Client: The target is UPF0122 protein H9741_08120, from Bacillota, and the binder is a 78-residue minibinder.
Target sequence: MKDLSYLRLFDTYGGLLTEHQRELCELYYMYDLSLTEIAEQKGISKQSVSDTLAKSRALLDEYEEKLHIVQPSVRTEKALQMLDEFSAAHPQFSEEIQKIAQVLRDGEEK
Starting binder: SLLEYVKDLVIRLNKEPPEEQDTIKEIRGIIKKRNMTLEELKELYEFVKSLKGYDPFKKRRLLKVIDYWIKVREREQQ

The two are predicted to dock like this:
């Protein structure tokens, strides 16, 4: 089974990978192709696909260790989900809570 | 219908904590396995594109996945 935690890292840092690494990560993590399917599509060995993905995962881990972009974003997403739950439980505040949540969502887009 | 079922999964996905993987795996699995028609995939794309107040990273990811499989299916009709 694929570890989809790397999909989030790839969304953030994929631009720092080589073109080949990025293409294979997209096929594997984004589009859910198997190693065999990727090997067939790219005309390379299954082992080459596996090696490229392993190197890509190591790089994505290193980028997060040094740059720490994803963990704050994960925390913001959790906070937004808590705000949504509170808003649903307290309808009289929902409009104001959603205004606050929108500020956080807009900040993530910038 | 399968389309409506997947739309419900997309709505549920927005509310899930970041570490939850089961819903996104199910959505991707349905899209990949060709259980949906090409027309249904295109309708799903427009549904996701029109969503308001949705997590922008989840939305972008879904649109990319759906678009990829739409293009695969279109090539196979050649």
């Amino acid at each position: 089974m694929k570890d989809l935690s790397y999909l989030r890292l790839f969304d953030t840092y994929g631009g720092l990978l080589t073109e080949h690494q990025r293409e294979l990560c997209e096929l594997y993590y984004m589009y859910d192709l198997s190693l065999t399917e990727i090997a067939e599509q790219k005309g390379i060995s299954k082992q080459s696909v596996s090696d490229t993905l392993a190197k890509s995962r190591a790089l994505l881990d290193e980028y997060e260790e040094k740059l720490h972009i994803v963990q704050p974003s994960v925390r913001t997403e959790k906070a937004l989900q808590m705000l949504d739950e509170f808003s649903a439980a307290h309808p009289q505040f929902s409009e104001e809570i959603q205004k606050i949540a929108q500020v956080l969502r807009d900040g993530e887009e910038k | 219908s399968l389309l409506e079922y997947v739309k419900d999964l997309v709505i549920r996905l927005n509310k899930e904590p970041p570490e939850e993987q089961d819903t996104i795996k199910e959505i991707r699995g349905i899209i990949k396995k060709r259980n949906m028609t090409l027309e249904e995939l295109k309708e799903l794309y427009e549904f996701v594109k029109s969503l308001k107040g949705y997590d922008p990273f989840k939305k972008r990811r879904l649109l990319k996945v759906i678009d990829y499989w739409i293009k695969v299916r279109e090539r196979e009709q050649q």
Structures and binding effects alike are computed with a model here; none of them is measured. The first variant is Q21L. Q21 sits on the binder's helix 2 and rests against the target's L4. Does the substitution weaken binding?

Consultant: No, it is predicted to strengthen it. L21 keeps the contact with the target's L4, while K64 on helix 4 loses its contact with the target's M30. The likely reason is polarity: leucine offers a nonpolar partner to another leucine, where glutamine brings a polar group. Q21L joins the baseline.

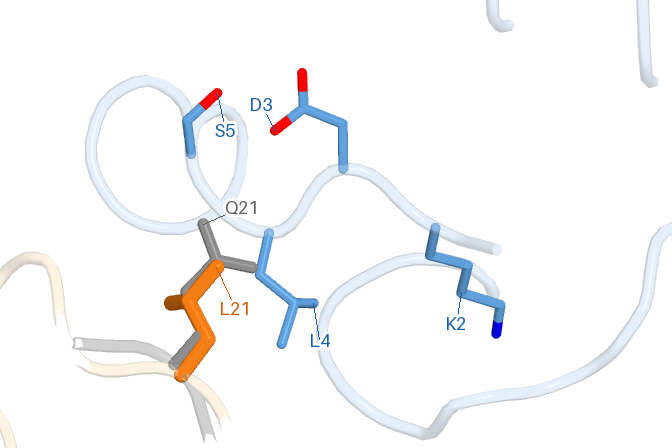
Close-up of Q21L, with the old side chain gray, the new one orange and the target's K2, D3, L4 and S5 blue. Only one of the repeated predictions is pictured each time, with dashes for its possible hydrogen bonds; a bond that most other predictions lack is treated as absent in the text.

Client: Next is R28K, also on helix 2. R28 lies against the target's L4 and D32, forms a salt bridge with D32, and has a side-chain H-bond to the backbone of the target's Y29. Is R28K an upgrade over the baseline for binding?

Consultant: No, the model expects a sideways move. K28 keeps the salt bridge and the contact with D32, and its side chain H-bonds to the backbone of both Y29 and M30. It gives up L4, and the binder's K25 loses L4 too. Lysine is also positively charged and can still form H-bonds, which probably explains the small effect. The baseline stays at Q21L alone.

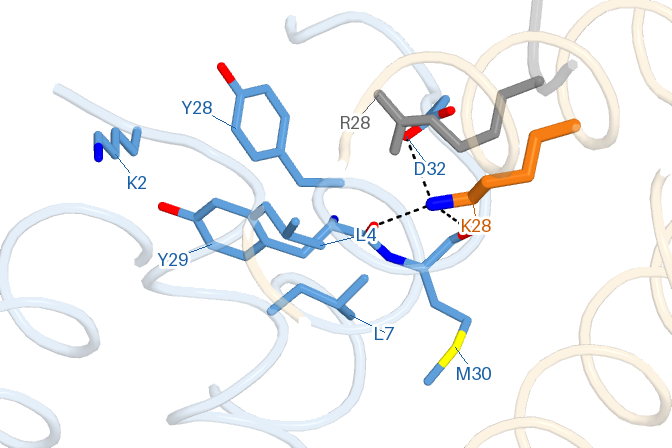
Close-up of R28K, with the target's K2, L4, L7, Y28, Y29, M30 and D32.

Client: On helix 4, R61 lies against the target's L7 and M30 and forms a salt bridge with D11. The variant is R61I, which can't keep that salt bridge. What's its effect on binding to the target?

Consultant: Positive, and by a large predicted margin. I61 touches L7, M30 and D11. Elsewhere, the backbones of N14 and P18 gain H-bonds to the target's Q81 and R8, and R28 gains one to the backbone of M30 while losing its contact with L4. The inference is that a nonpolar side chain suits L7 and M30 better than a charged one, enough to outweigh the lost salt bridge. The baseline now carries Q21L and R61I.

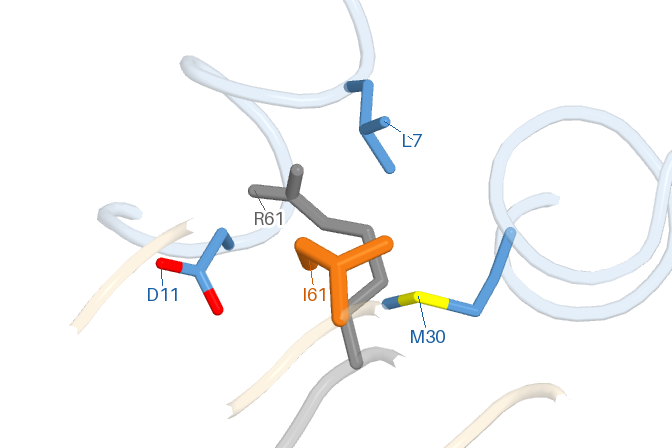
Close-up of R61I, with the target's L7, D11 and M30.

Client: K15 is on helix 1, where it only grazes the target's Q81. Does K15Y weaken binding?

Consultant: No, binding looks unaffected in the predictions. Y15 grazes Q81 just as lightly. With so little contact before or after, the side chain probably has little influence here. The baseline is unchanged.

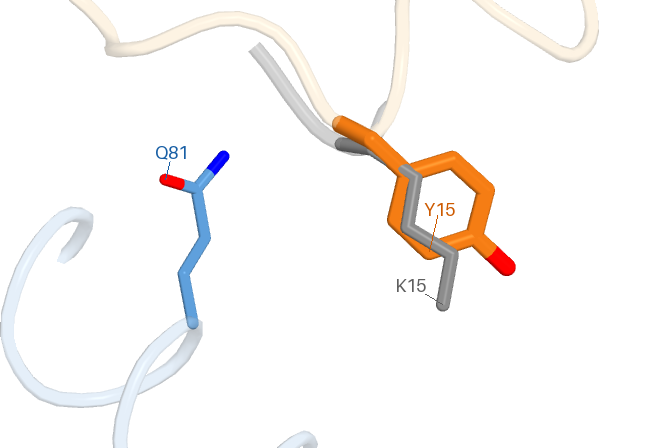
Close-up of K15Y, with the target's Q81.

Client: The next variant pairs E20I with K25R. E20 is in the loop before helix 2 and has no lasting contact with the target; K25, on helix 2, rests against the target's L4. Is the pair an upgrade over the baseline?

Consultant: No, it's a sideways move by prediction. I20 still makes no lasting contact, and R25 still rests against L4. The backbone H-bond from N14 to the target's Q81 disappears. Arginine keeps lysine's positive charge and its contact, so a small change seems reasonable, though the pair can't show what each substitution does alone. Neither is carried forward.

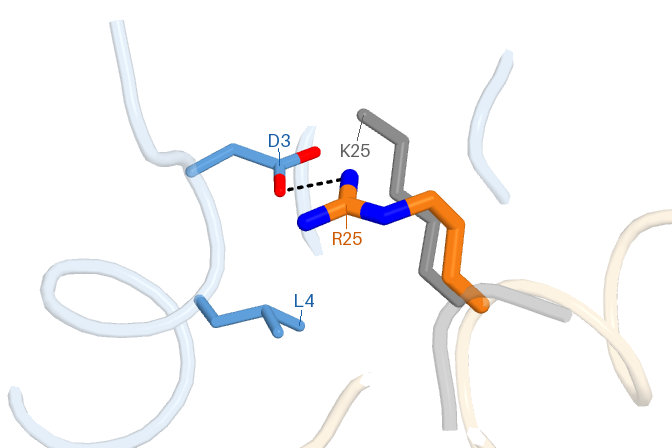
Close-up of K25R, with the target's D3 and L4.

Client: Now Y68E on helix 4. Y68 lies against the target's L27 and Y31. What's the effect on binding?

Consultant: Negative, according to the model. E68 still touches Y31 but loses L27, while P18 picks up a contact with the target's Q81. Glutamate is charged and lacks an aromatic ring, so it is probably a poorer neighbor for L27 and Y31. The baseline keeps Y68.

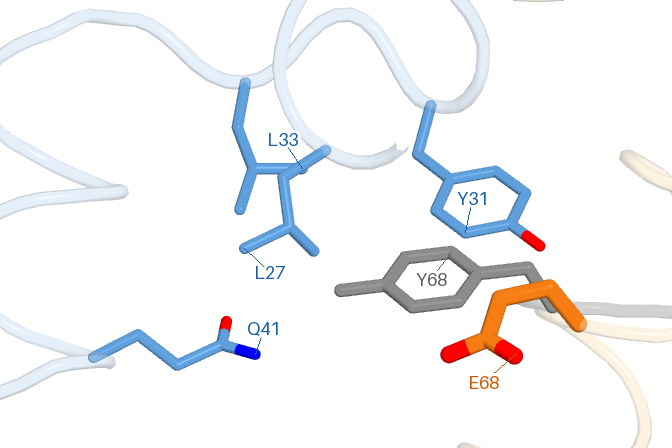
Close-up of Y68E, with the target's L27, Y31, L33 and Q41.

Client: The next variant combines D55R and F57Q. D55, in the loop before helix 4, sits near the target's E77, negative facing negative. F57, on helix 4, rests against the target's L7, R8 and D11. Does the pair weaken binding?

Consultant: Yes, it is predicted to. R55 now lies against E77. Q57 H-bonds to R8, D11 and T12 and still touches D11, but it loses L7. The backbone H-bonds from N14 and E16 to the target's Q81 also go. Losing the aromatic ring beside L7 may be the cost, since R55 places opposite charges together, but the two substitutions aren't separated. The baseline stays put.

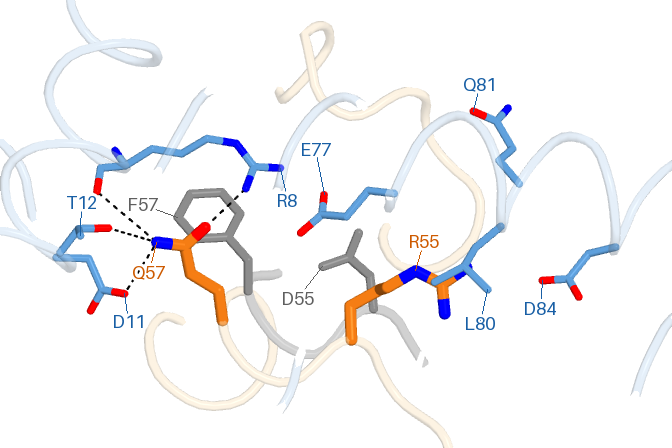
Close-up of D55R and F57Q, with the target's R8, D11, T12, E77, L80, Q81 and D84.

Client: E19 is in the loop between helices 1 and 2, with no lasting contact in the current baseline. The variant is E19W. Is it an upgrade for binding?

Consultant: No, it's a predicted downgrade. W19 does gain a contact with the target's K78. In exchange, N14 and E16 lose their backbone H-bonds to Q81, and P18 loses the target's V74. Tryptophan's bulk may be disturbing its neighbors in the loop, so one new contact doesn't guarantee a gain. E19 remains.

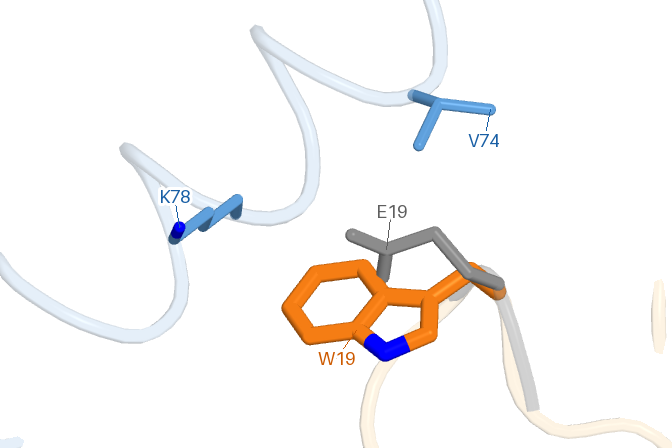
Close-up of E19W, with the target's V74 and K78.

Client: K32, on helix 2, forms a salt bridge with the target's E37, and its side chain H-bonds to the backbone of D32, which it also touches. What does K32M do to binding?

Consultant: Neutral, as far as the model can tell. M32 keeps only the contact with D32. The salt bridge and H-bond vanish without a predicted penalty, and the contacts don't show what makes up for them. K32 stays in the baseline.

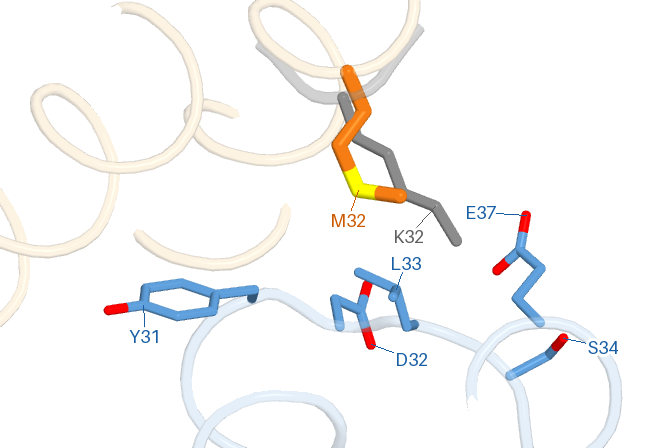
Close-up of K32M, with the target's Y31, D32, L33, S34 and E37.

Client: V65 on helix 4 lies against the target's M30. The variant puts a negative charge there: V65E. Does it weaken binding?

Consultant: No, predicted binding looks unaffected. E65 makes only slight contact with M30, Y31 and D32. Meanwhile R28 loses its salt bridge with D32, K32 loses its contact with D32, and I61 loses D11. On paper those are losses, so the contacts don't explain the neutral result. The baseline is as before.

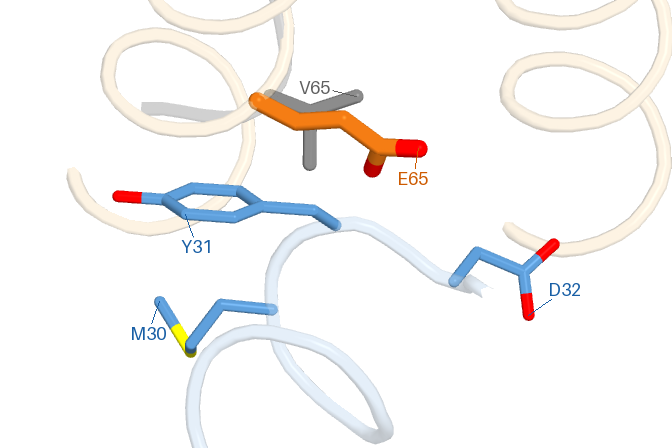
Close-up of V65E, with the target's M30, Y31 and D32.

Client: Another variant at that position adds a second substitution: R28Q with V65L. In the baseline, R28 forms a salt bridge with the target's D32, rests against it, and H-bonds to the backbone of Y29 and M30; V65 touches M30. Is the pair an upgrade?

Consultant: No, another sideways move is expected. Q28 loses the salt bridge but keeps its other contacts, as K28 did. L65 shifts from M30 to Y31. I24 gains the target's L7, W69 gains an H-bond to the backbone of Y31, and I61 loses D11. The H-bonds kept at position 28 may help hold binding steady, though gains and losses elsewhere blur the picture. Neither substitution is kept.

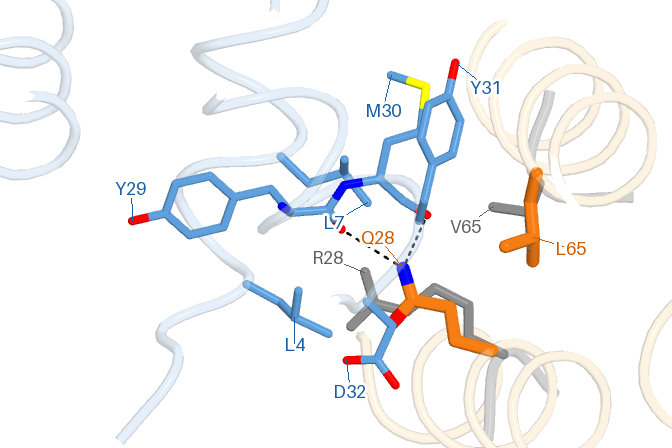
Close-up of R28Q and V65L, with the target's L4, L7, Y29, M30, Y31 and D32.

Client: The next variant is L13A with D55N. L13, on helix 1, has no lasting contact with the target; D55 still sits near the target's E77, both negative. What's the pair's effect on binding?

Consultant: Positive, in the model's estimate. A13 makes no lasting contact either, but N55 H-bonds to E77. K15 also gains a backbone H-bond to Q81, while P18 loses V74. Replacing a negative charge beside E77 with a neutral, polar side chain probably helps, but L13A may contribute as well. Both join Q21L and R61I in the baseline.

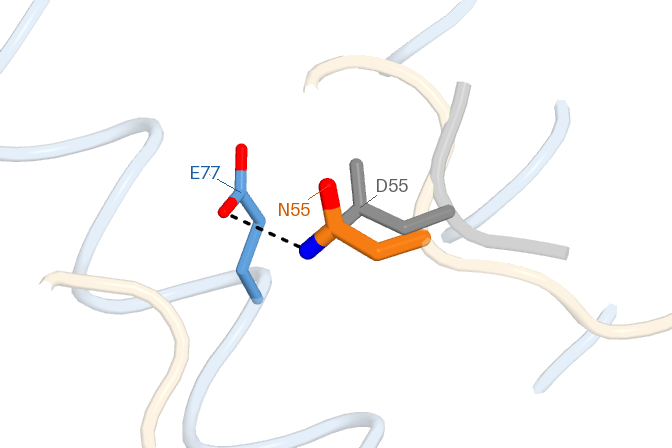
Close-up of D55N, with the target's E77.

Client: E16, in the loop after helix 1, H-bonds to the target's Q81 through its backbone. Does E16K weaken binding?

Consultant: No, the prediction shows no real change. K16 makes the same backbone H-bond. Because the side chain isn't what makes that bond, reversing its charge plausibly matters little. The baseline keeps E16.

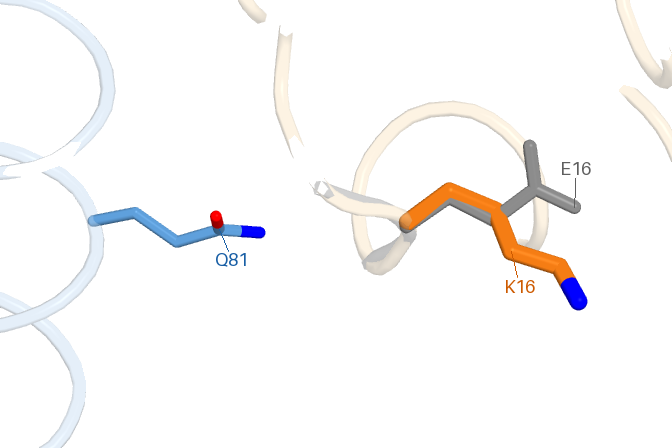
Close-up of E16K, with the target's Q81.

Client: Back to position 21, where the baseline's L21 rests against the target's L4. The variant is L21R. Is it an upgrade?

Consultant: No, it's a downgrade by prediction. R21 has no lasting contact with the target. K15 gains a salt bridge with the target's D84, but the backbone H-bonds from N14 to Q81 and from P18 to R8 are lost, as is R28's contact with D32. A charged side chain is probably a poor match for nonpolar L4. L21 stays.

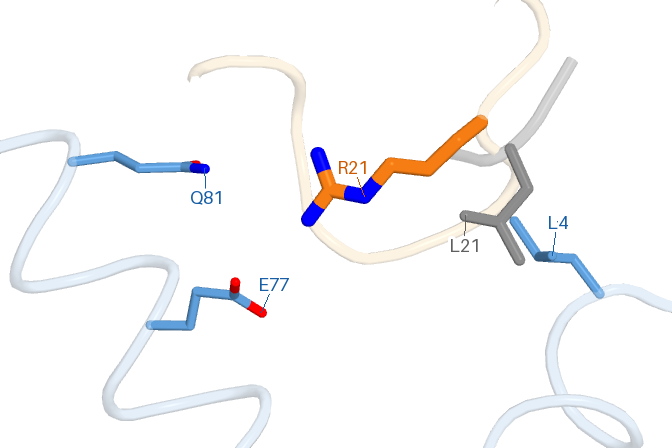
Close-up of L21R, with the target's L4, E77 and Q81.

Client: Then L21K together with R60G. L21 touches the target's L4 as before, and R60, on helix 4, forms a salt bridge with the target's D11. What's the effect?

Consultant: Negative, the model predicts. Neither K21 nor G60 keeps a lasting contact. P18 regains V74, but the same N14 and P18 backbone H-bonds are lost. The charge at 21 likely hurts, as with L21R, but the lost salt bridge at 60 may share the blame. The baseline is unchanged.

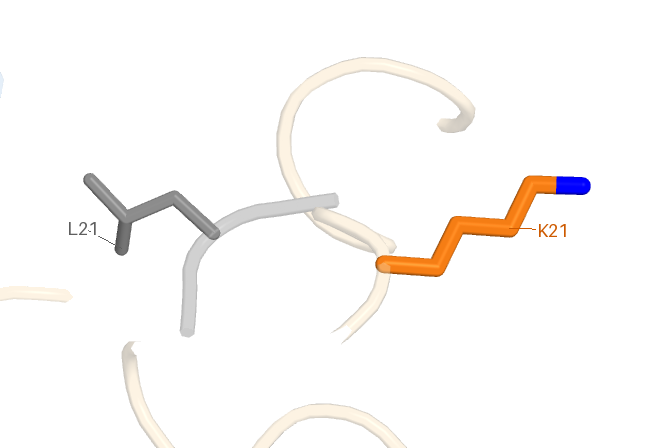
Close-up of L21K, with the old binder laid onto the new pose and no target residue close enough to be drawn.

Client: Next is E19Y with F57I. In the current baseline, E19 forms a salt bridge with the target's K78, and F57 rests against L7, R8 and D11. Does the pair weaken binding?

Consultant: Yes, and the predicted drop is large. Y19 touches V74 and K78, but I57 keeps only R8. L21 gains L7 and R28 gains Y31, yet N14, K15 and E16 all lose their backbone H-bonds to Q81. Isoleucine is nonpolar but smaller than phenylalanine and has no ring, which may explain the lost contacts at 57. The shares of the two substitutions remain unknown.

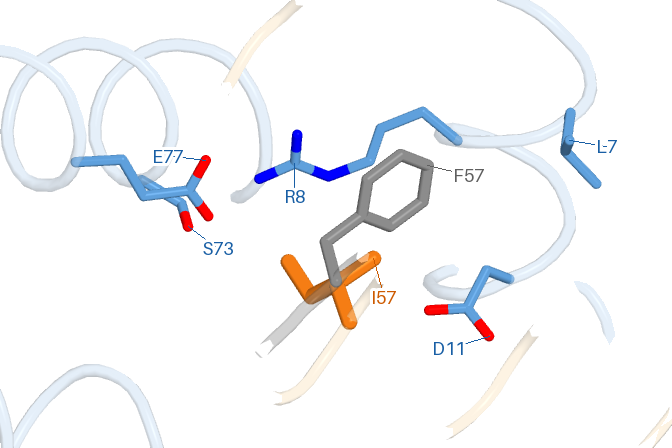
Close-up of F57I, with the target's L7, R8, D11, S73 and E77.

Client: Which design is the best overall?

Consultant: The baseline with Q21L, R61I, L13A and D55N, which is predicted to bind far better than the starting design.
Final binder: SLLEYVKDLVIRANKEPPEELDTIKEIRGIIKKRNMTLEELKELYEFVKSLKGYNPFKKRILLKVIDYWIKVREREQQ

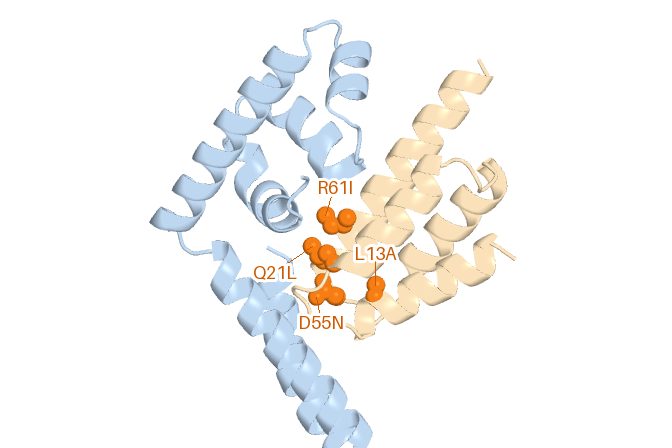
The whole final complex, with the target pale blue, the binder pale orange and the side chains that differ from the start shown as orange spheres.

Client: So what does this target want from a binder?

Consultant: Mainly, the predictions favor nonpolar side chains on helices 2 and 4 where they meet the target's nonpolar residues. Position 21 wants leucine against L4, and arginine or lysine there is best avoided. Position 61 wants isoleucine against L7 and M30. Position 68 favors tyrosine beside L27 and Y31 over glutamate. Phenylalanine at 57, against L7, R8 and D11, looks worth keeping, though both variants there also changed another residue.

Near the target's E77, a neutral, polar residue at 55 seems better than a negative one, with the caveat that D55N arrived with L13A. At 19, glutamate can pair with K78, and tryptophan is disfavored; tyrosine was only tried alongside F57I.

Other positions look more forgiving. Position 28 tolerates lysine, and also glutamine when paired with V65L; 32 tolerates methionine, and 65 tolerates glutamate. At 15 and 16 the side chain seems to matter little. The backbone H-bonds from residues 14 to 16 to Q81 are often lost in the weaker variants, but N14's also disappears in a neutral one, so they are a feature to watch and not a rule.